The target is the nickel-binding C-terminal domain-containing protein of the archaeal transcription factor NikR type.

Target sequence: MAASITISYERDATKGQISEIQHSFGDIISTFLHAHVDEDYCLEVIVVKGEADTIRKLVDAFRTNEYISQIKVSILKTPKKPST

Starting antibody Fv, numbered sequentially along each chain: VH: QVQLQESGPGLVKPSETLSLTCTVSGGSISDDDDVWGWIRQPPGKGLEWIGSILGSGSTFYNPSLKSRVTISVDTSKNQFSLKMNSMTAADTAVYYCARVGYFYRYGRLVRERSLFEYWGQGTLVTVSS VL: QSALTQPPSVSGAPGQRVAISCTGSSADIAVRSRKHWYQQLPRTAPKLLIYGNTKRPSGVPDRFSGSQSGTSASLVITGLQPEDEADYFCQSSDFLAITWVFGTGTKVTVL

Backbone model:
Amino acid sequence: MAASITISYERDATKGQISEIQHSFGDIISTFLHAHVDEDYCLEVIVVKGEADTIRKLVDAFRTNEYISQIKVSILKTPKKPST
Amino acid sequence: QVQLQESGPGLVKPSETLSLTCTVSGGSISDDDDVWGWIRQPPGKGLEWIGSILGSGSTFYNPSLKSRVTISVDTSKNQFSLKMNSMTAADTAVYYCARVGYFYRYGRLVRERSLFEYWGQGTLVTVSS
Amino acid sequence: QSALTQPPSVSGAPGQRVAISCTGSSADIAVRSRKHWYQQLPRTAPKLLIYGNTKRPSGVPDRFSGSQSGTSASLVITGLQPEDEADYFCQSSDFLAITWVFGTGTKVTVL
């Protein structure tokens, strides 16, 4: 399963929480893009590949995190073709 | 404005299951990113977080209660619910439902995911024979 | 289980300053996270008083202020009023365990 997770978060001194979450899910993170939106917010696009359950746990960790302003998730499930 | 109202029985017999519903008005429960919570307060005591649910349906429970708590959401009724099995006298408390808050930060309206801004009035649940 | 410890009670005369601490183990993620404070008047639901350590929602008087230094957070009430007699709770969260944690609570008595 693959997904892209777009997050915006506060740029204050506690950015370490976002990094700590990403470190905890390092096995599914393929790459990420980081950009400064302005003085107060960062934007990241995180590309993940792995088990659906593990990806969901990462999304849940962001959806409940005190520094995350916005989150958008695009999940790609490859449909299993019927057996013939 | 968002308003929350708890409903359910005020009296539960020991060993039975408590079932409470929180009805949401003035807003929608359907946003996957909103946090909804159940908190209780035994008479004369402090607040205890029971569990939370995201609009997406993901649930999180207080580890001390996890084995007997289920929280669910029904977006078609704009409600979320608490079930707590094996009730005892120690579970006598006021039960509150609550919602995450939204505040202006740096000129934007943002979700404060780690707090509860909107609270129901609370409903007293007494566990007695 | 994480614990946020508050004094059981504090008291002051009208016009005085009272402070309420919120502390715990430095190993606890919830103790190191942002603190929020709630006021609970008798027989009412909790009301958010301070959020994000220091911020006041609209309608909260500026005699209420919050701070955090390391593993200790504090709520200060200056110019204590009779209507400030209530229970006060700190609250935070653990971003890895995905839990919400309330402090033990403090009763403020106005003498």

All structures and binding effects described here are computed, not measured.

## Step 1: CDR-H2, H3 and L1

The replacements are heavy-chain p.Phe60His + p.Val100Asn and light-chain p.Val31Gly. Phe60 rests against the target's Asp60 and Thr64, while neither valine makes a lasting contact.

Predicted affinity decreases sharply, and the starting design remains the parent. The complex cannot be modelled reliably, so the cause could lie at the interface or in the support that the valines may give their loops.

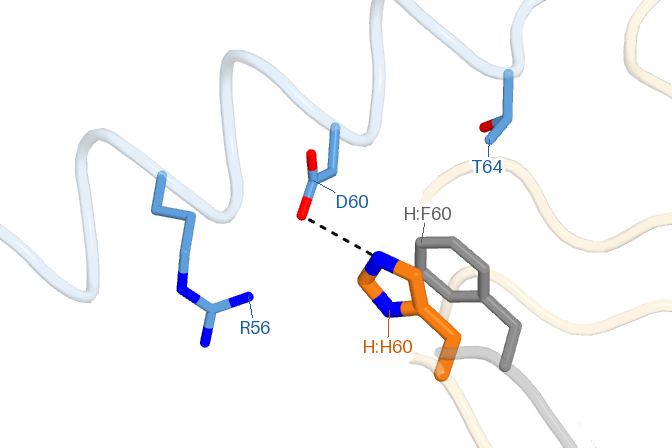
Heavy-chain p.Phe60His near target Arg56, Asp60 and Thr64, with the old side chain gray, the new one orange and target residues blue. Only one of the repeated predictions is pictured each time, with dashes for its possible hydrogen bonds; only those that persist from model to model count as bonds in the text.

## Step 2: CDR-H3 and L3

Heavy-chain p.Tyr104Asp changes a residue with no regular target contact, and light-chain p.Ser93Thr one that grazes the target's Glu66.

The variant is expected to be a weaker binder and is dropped. Neither new residue engages the target. Heavy-chain Arg105 switches its salt bridge from target Glu10 to Asp40, while heavy-chain Tyr106 and Leu54 leave target Asp40 and Thr64, respectively. Added negative charge may unsettle a loop that faces acidic residues.

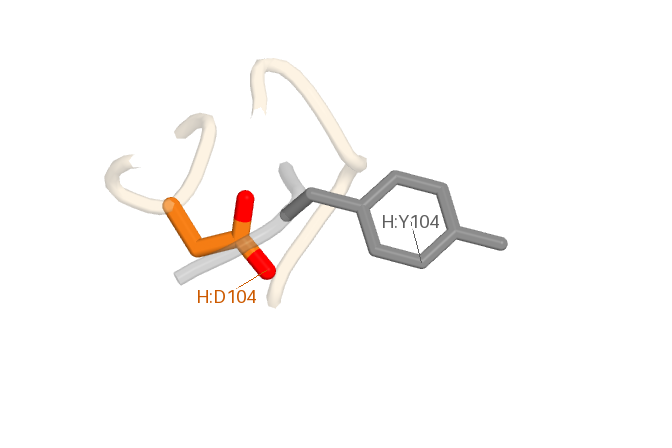
Heavy-chain p.Tyr104Asp, with no target residue close enough to draw.

## Step 3: CDR-L1 and L3

This step makes light-chain p.Ser33Lys + p.Phe95Met. Ser33 lies just within reach of the target's Gln17 and Glu66, and Phe95 covers its helical residues Gln17, Glu20 and Ile21.

The pair is predicted to be severely damaging and is discarded. No dependable binding geometry emerges. Lysine may crowd the serine's space, or flexible methionine may cover the helix less well than a flat ring.

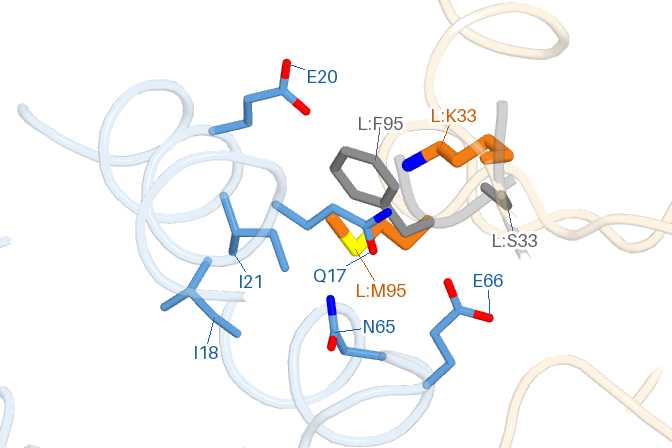
Light-chain p.Ser33Lys + p.Phe95Met near target Gln17, Ile18, Glu20, Ile21, Asn65 and Glu66.

## Step 4: CDR-H2 and L3

Heavy-chain p.Ser58His accompanies light-chain p.Ile98Leu. Ser58 hydrogen-bonds to the target's Asp60, and Ile98 sits against its Asp60, Ala61 and Thr64.

These changes are expected to hurt greatly, so the parent stays. The antibody's placement becomes uncertain. Both positions face the same helix, where a larger polar group or a differently branched side chain could spoil a close fit.

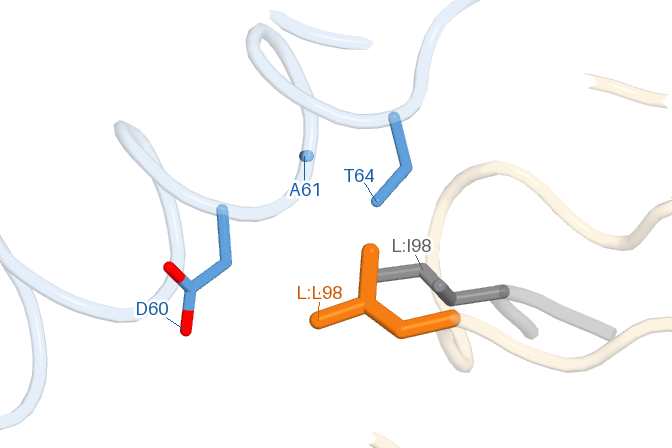
Light-chain p.Ile98Leu near target Asp60, Ala61 and Thr64.

## Step 5: CDR-L1 and L3

Light-chain p.Ser33His + p.Arg34Tyr + p.Phe95Lys revisits the serine near target Gln17 and the ring over target Ile21. Arg34 forms a salt bridge with the target's Glu10, hydrogen-bonds with its Glu66 and lies along Glu66 and Tyr67.

A large decrease in predicted affinity rules the variant out. There is no trustworthy complex to inspect, but tyrosine cannot supply arginine's charge, and lysine is probably a poor cover for a nonpolar patch.

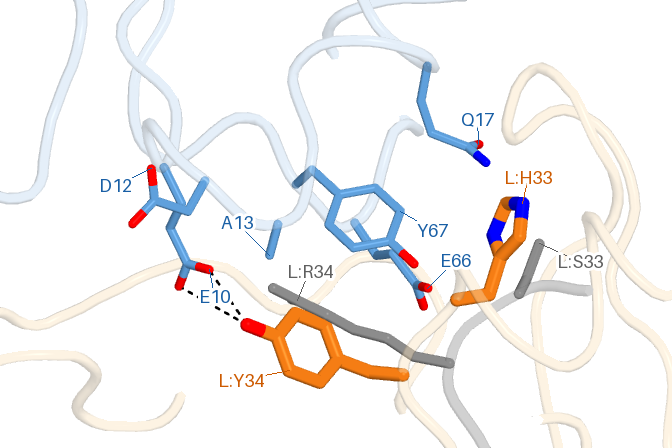
Light-chain p.Ser33His + p.Arg34Tyr near target Glu10, Asp12, Ala13, Gln17, Glu66 and Tyr67.

## Step 6: CDR-H3

The replacements are heavy-chain p.Arg105Trp + p.Tyr106Trp + p.Ser114Asn. Arg105 pairs with the target's Glu10, Tyr106 lies on its Glu10, Asp40 and Tyr41, and Ser114 brushes its Glu66.

This design is expected to be a much weaker binder and is set aside. Its binding mode is unresolved. Adjacent tryptophans plausibly overfill the site while removing a charge that complements it.

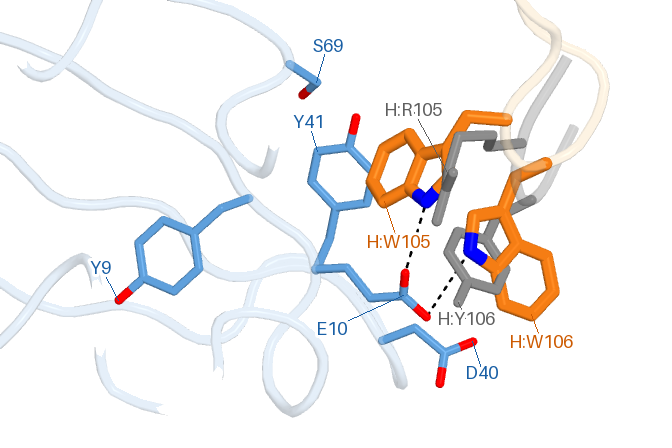
Heavy-chain p.Arg105Trp + p.Tyr106Trp near target Tyr9, Glu10, Asp40, Tyr41 and Ser69.

## Step 7: CDR-H3 and L1

Heavy-chain p.Ser114Gly and light-chain p.Ser33Tyr alter serines that only skim the target, both at Glu66 and the latter also at Gln17.

Predicted affinity decreases steeply, leaving the parent in place. No convincing complex is obtained. Glycine may loosen CDR-H3, or tyrosine may need more room than light-chain position 33 offers.

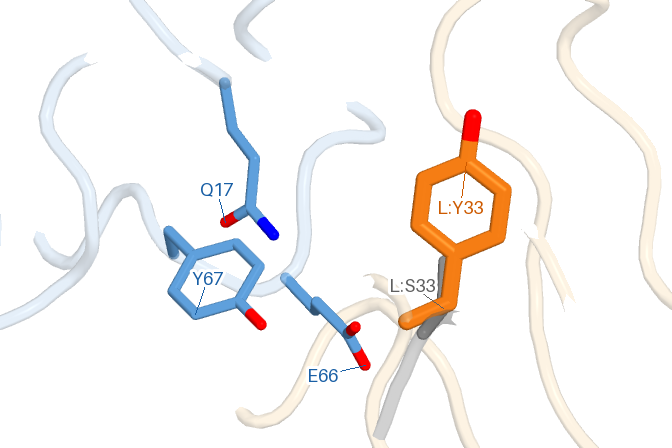
Light-chain p.Ser33Tyr near target Gln17, Glu66 and Tyr67.

## Step 8: CDR-H3 and L1

Heavy-chain p.Phe103Val + p.Tyr106Phe is combined with light-chain p.Ile29Thr. Only Tyr106 consistently touches the target, at Glu10, Asp40 and Tyr41.

The combination is predicted to be advantageous and becomes the parent. Phe106 keeps the same partners, suggesting that the hydroxyl is dispensable, while Val103 and Thr29 stay off the target. Light-chain Arg32 gains a salt bridge to target Glu20. Heavy-chain Ser114 now hydrogen-bonds to target Glu66, although heavy-chain Glu112 also approaches that like charge. The benefit may come from loops settling differently.

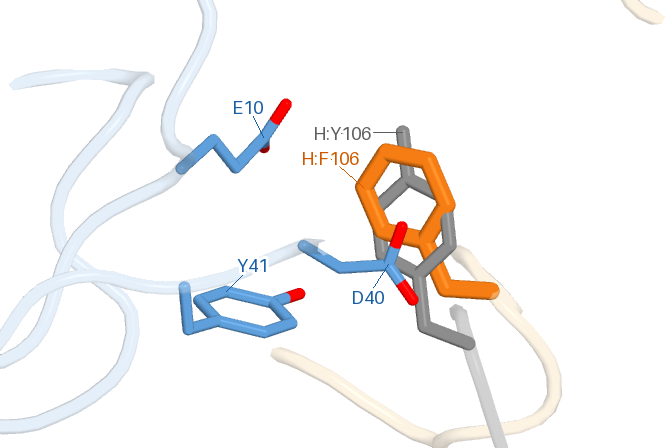
Heavy-chain p.Tyr106Phe near target Glu10, Asp40 and Tyr41.

## Step 9: CDR-H3 and L3

Next come heavy-chain p.Phe106Asp + p.Arg108Met and light-chain p.Phe95Leu. In the parent, Arg108 forms salt bridges with the target's Asp38 and Asp40 and joins Phe106 against its Tyr41. Phe95 covers target Gln17, Glu20 and Ile21.

The set is expected to hurt badly and is not kept. Asp106 and Met108 both disengage, as might follow from adding negative charge and removing positive charge beside an acidic patch. Leu95 retains target Gln17 but exchanges Glu20 and Ile21 for Asn65, Glu66 and Tyr67.

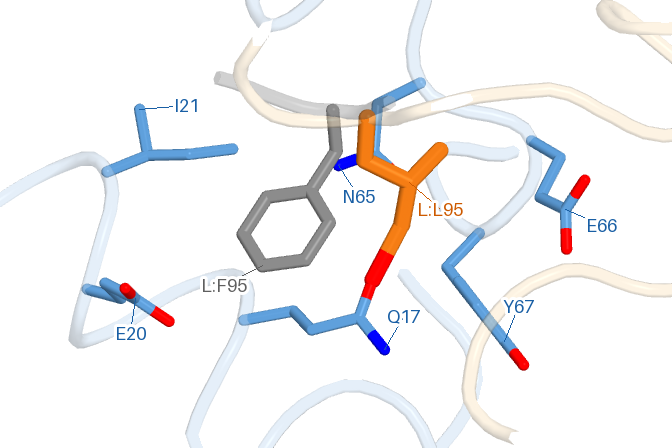
Light-chain p.Phe95Leu near target Gln17, Glu20, Ile21, Asn65, Glu66 and Tyr67.

## Step 10: CDR-H2 and H3

In heavy-chain p.Ser56Thr + p.Glu117Phe, the serine has a glancing contact with the target's Arg63 and the glutamate has no steady partner there.

Predicted affinity increases, and both replacements are carried forward. Thr56 still only grazes Arg63, and Phe117 stays clear of the target, so the contacts do not explain the gain.

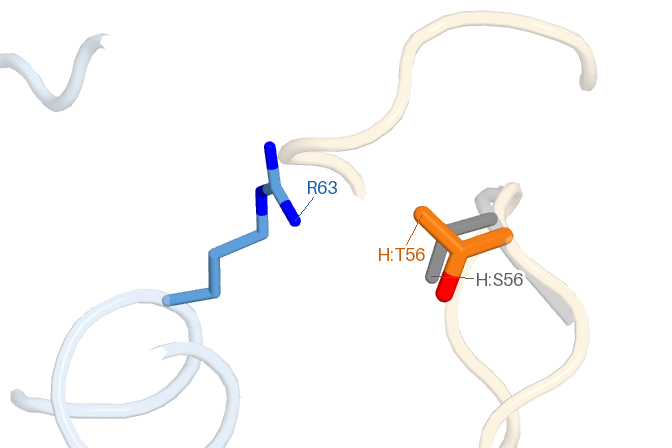
Heavy-chain p.Ser56Thr near target Arg63.

## Step 11: CDR-H3 and L1

Heavy-chain p.Arg108Ala + p.Ser114Pro joins light-chain p.Ser33Asn. Arg108 engages the target's Asp38, Asp40 and Tyr41, while in this parent Ser114 and Ser33 hydrogen-bond to its Glu66 and Gln17, respectively.

The result is expected to be a far weaker binder, and the parent stands. Asn33 preserves its bond, but Pro114 loses contact and Ala108 offers only a backbone hydrogen bond to target Gln70. Heavy-chain Phe106 also leaves target Glu10 and Asp40. Lost salt bridges and a proline-constrained loop are both plausible causes.

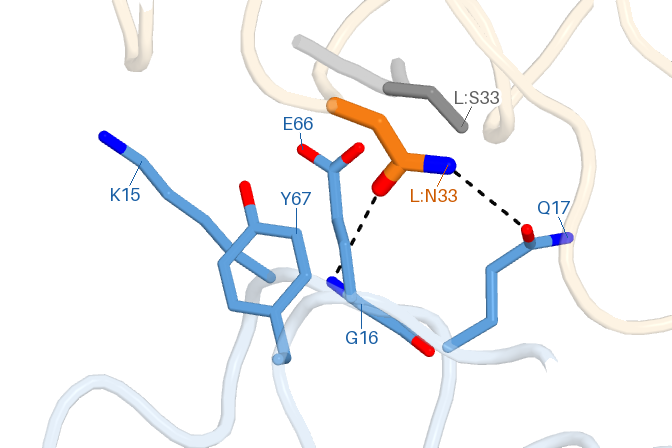
Light-chain p.Ser33Asn near target Lys15, Gly16, Gln17, Glu66 and Tyr67.

## Step 12: CDR-H1, H2 and L3

The step combines heavy-chain p.Val35Ile + p.Phe60His with light-chain p.Ser93His. Val35 and Ser93 lightly touch the target's Arg63 and Glu66, respectively, and Phe60 rests on its Asp60 and Thr64.

Together they are expected to help, giving a new parent. Ile35 reaches target Thr64, and His93 hydrogen-bonds to that residue's backbone. His60 stays against target Asp60 and adds a hydrogen bond, which phenylalanine cannot make. Heavy-chain Thr56 closes on target Arg63. Better packing and polar pairing around this helix probably account for the gain, though no single replacement can be credited.

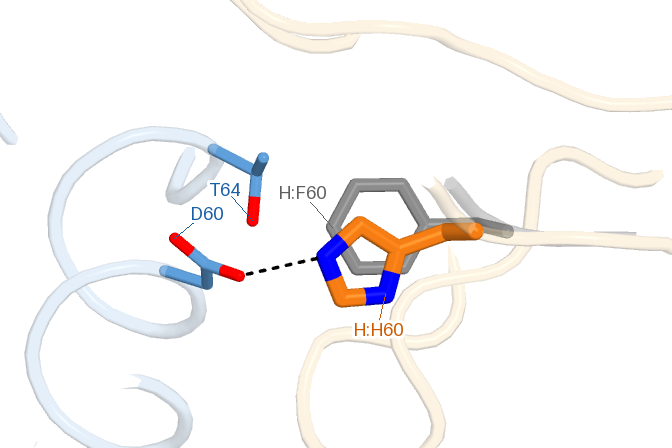
Heavy-chain p.Phe60His near target Asp60 and Thr64.

## Step 13: CDR-H2, L1 and L3

Heavy-chain p.Leu54Phe comes with light-chain p.Ser33Val + p.Leu96Asp. Leu54 contacts the target's Asp60 and Thr64, Ser33 hydrogen-bonds to its Gln17, and Leu96 leans on its Ile21.

The trio is predicted to be highly damaging and is abandoned. No reliable arrangement is found. Phenylalanine may crowd the helix, valine lacks a hydroxyl, and aspartate would bring charge to a nonpolar contact near target Glu20.

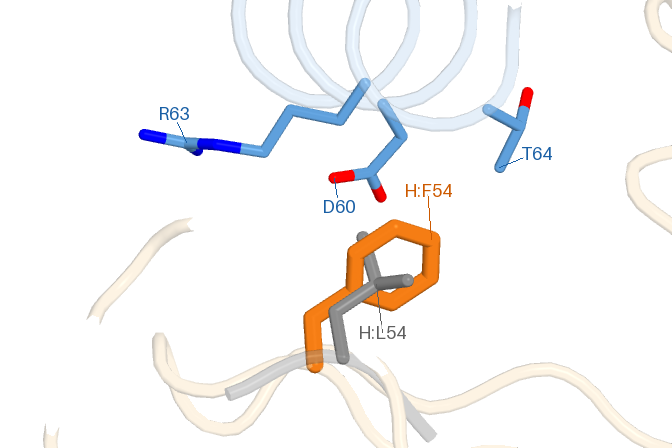
Heavy-chain p.Leu54Phe near target Asp60, Arg63 and Thr64.

## Step 14: CDR-H1, H2 and L1

Here the replacements are heavy-chain p.Asp32Gln + p.Thr56Glu and light-chain p.Ser33Asn. Asp32 skirts the target's Arg63, Thr56 lies against it, and Ser33 bonds to target Gln17.

Predicted affinity decreases greatly, so none is retained. Gln32 makes no contact, while Asn33 keeps its bond and also meets target Glu66. Glu56 forms a salt bridge with Arg63, but heavy-chain Asp33 loses its own, and Glu56 sits near the target's negative Asp60. The new ion pair thus seems to displace an existing one while adding repulsion.

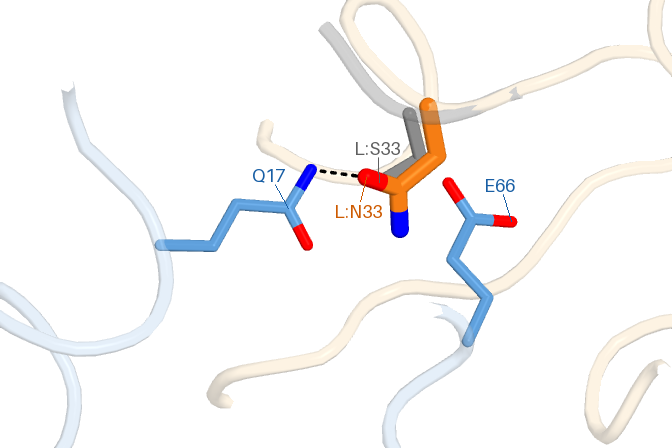
Light-chain p.Ser33Asn near target Gln17 and Glu66.

## Step 15: CDR-H1, H3 and L1

Heavy-chain p.Trp36Leu + p.Val100Asn and light-chain p.Thr29Pro all change residues without a persistent target contact.

This variant is expected to be a stronger binder and takes over as parent. The new residues also stay off the target, so their effect is presumably indirect. Light-chain His93 adds a hydrogen bond to target Thr64. Heavy-chain Glu112 withdraws from target Glu66, possibly easing repulsion, although heavy-chain Ser114 loses its bond there.

With His60 and Asn100 now both accepted, suspicion for step 1 falls on light-chain p.Val31Gly, though the background has changed.

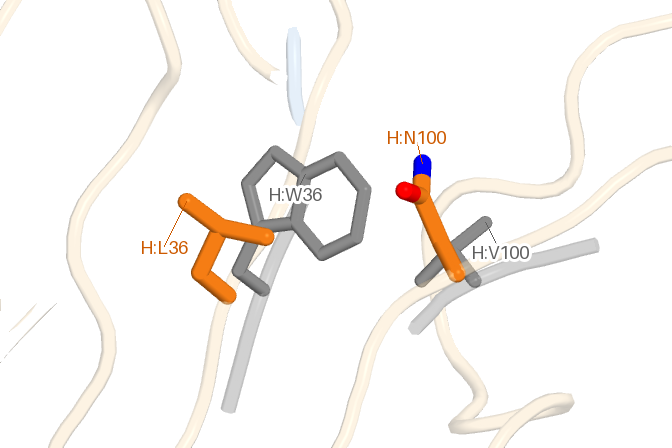
Heavy-chain p.Trp36Leu + p.Val100Asn, with no target residue near enough to show.

## Step 16: CDR-H1, H2 and L1

Heavy-chain p.Asp32Asn + p.Leu54His is paired with light-chain p.Arg34Phe. Asp32 borders the target's Arg63, Leu54 meets its Asp60 and Thr64, and Arg34 engages its Glu10, Glu66 and Tyr67.

The changes are expected to hurt, and the parent is kept. Phe34 still lies along Glu66 and Tyr67 but forfeits the Glu10 salt bridge and a hydrogen bond to the Glu66 backbone. Asn32 disengages and His54 shifts to Arg63. Heavy-chain Asp33, Ile35 and His60 lose their salt bridge, packing and hydrogen bond, respectively, suggesting a disturbed fit along the target helix.

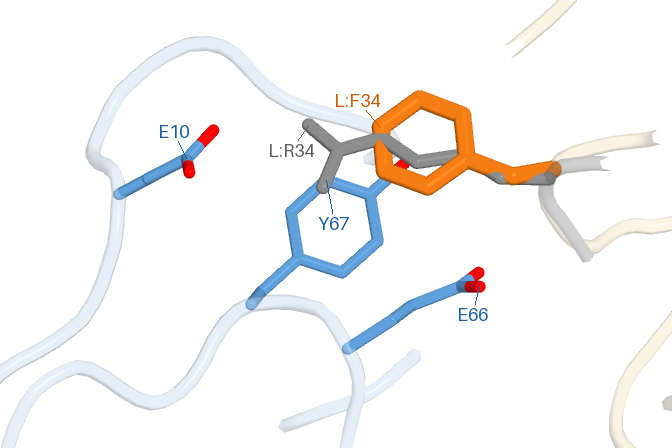
Light-chain p.Arg34Phe near target Glu10, Glu66 and Tyr67.

## The resulting design

The best design comes from step 15 and accumulates the replacements of steps 8, 10, 12 and 15. Its interface is modelled with confidence, and it is expected to be a much stronger binder than the starting antibody.

Final sequence: VH: QVQLQESGPGLVKPSETLSLTCTVSGGSISDDDDILGWIRQPPGKGLEWIGSILGTGSTHYNPSLKSRVTISVDTSKNQFSLKMNSMTAADTAVYYCARNGYVYRFGRLVRERSLFFYWGQGTLVTVSS VL: QSALTQPPSVSGAPGQRVAISCTGSSADPAVRSRKHWYQQLPRTAPKLLIYGNTKRPSGVPDRFSGSQSGTSASLVITGLQPEDEADYFCQSHDFLAITWVFGTGTKVTVL

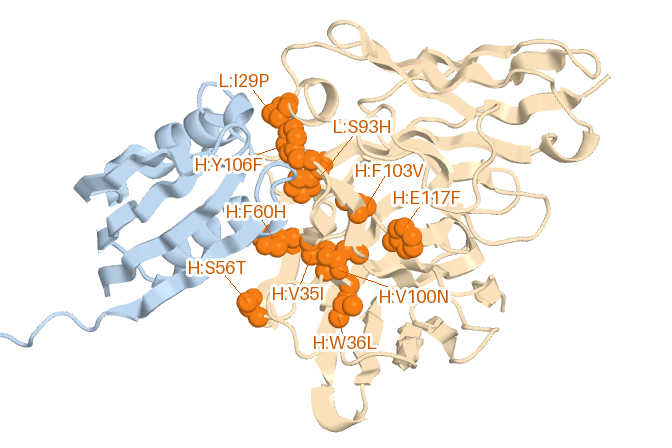
The whole final complex, with the target pale blue, the antibody pale orange and side chains that differ from the start as orange spheres.

## What the target asks of a binder

Since replacements were always grouped, preferences at single positions are inferences. Around the target helix bearing Asp60, Arg63 and Thr64, the predictions favor close packing mixed with hydrogen bonds. Heavy-chain Ile35, Leu54 and Thr56 and light-chain Ile98 and Trp100 supply the packing. Heavy-chain Ser58 and His60 bond to Asp60, light-chain His93 bonds to Thr64, and heavy-chain Asp33 pairs with Arg63. Heavy-chain Arg113, never varied, holds the target backbone at Arg63, Ile68 and Ser69.

For the target's acidic Glu10, Glu20 and Asp38, the predictions favor arginines, at heavy-chain 105 and 108 and light-chain 32 and 34. They also favor phenylalanine at heavy-chain 106 against target Tyr41, and nonpolar light-chain Phe95 and Leu96 over target Ile21.

They disfavor removing the arginines that were varied, adding acids near the target's carboxylates, and putting a ring at heavy-chain 54. Light-chain Ser33, the partner of target Gln17, is best left alone, as every variant that changes it is predicted to be much weaker. Positions outside the interface remain worth exploring, since every predicted gain alters a residue with little or no target contact.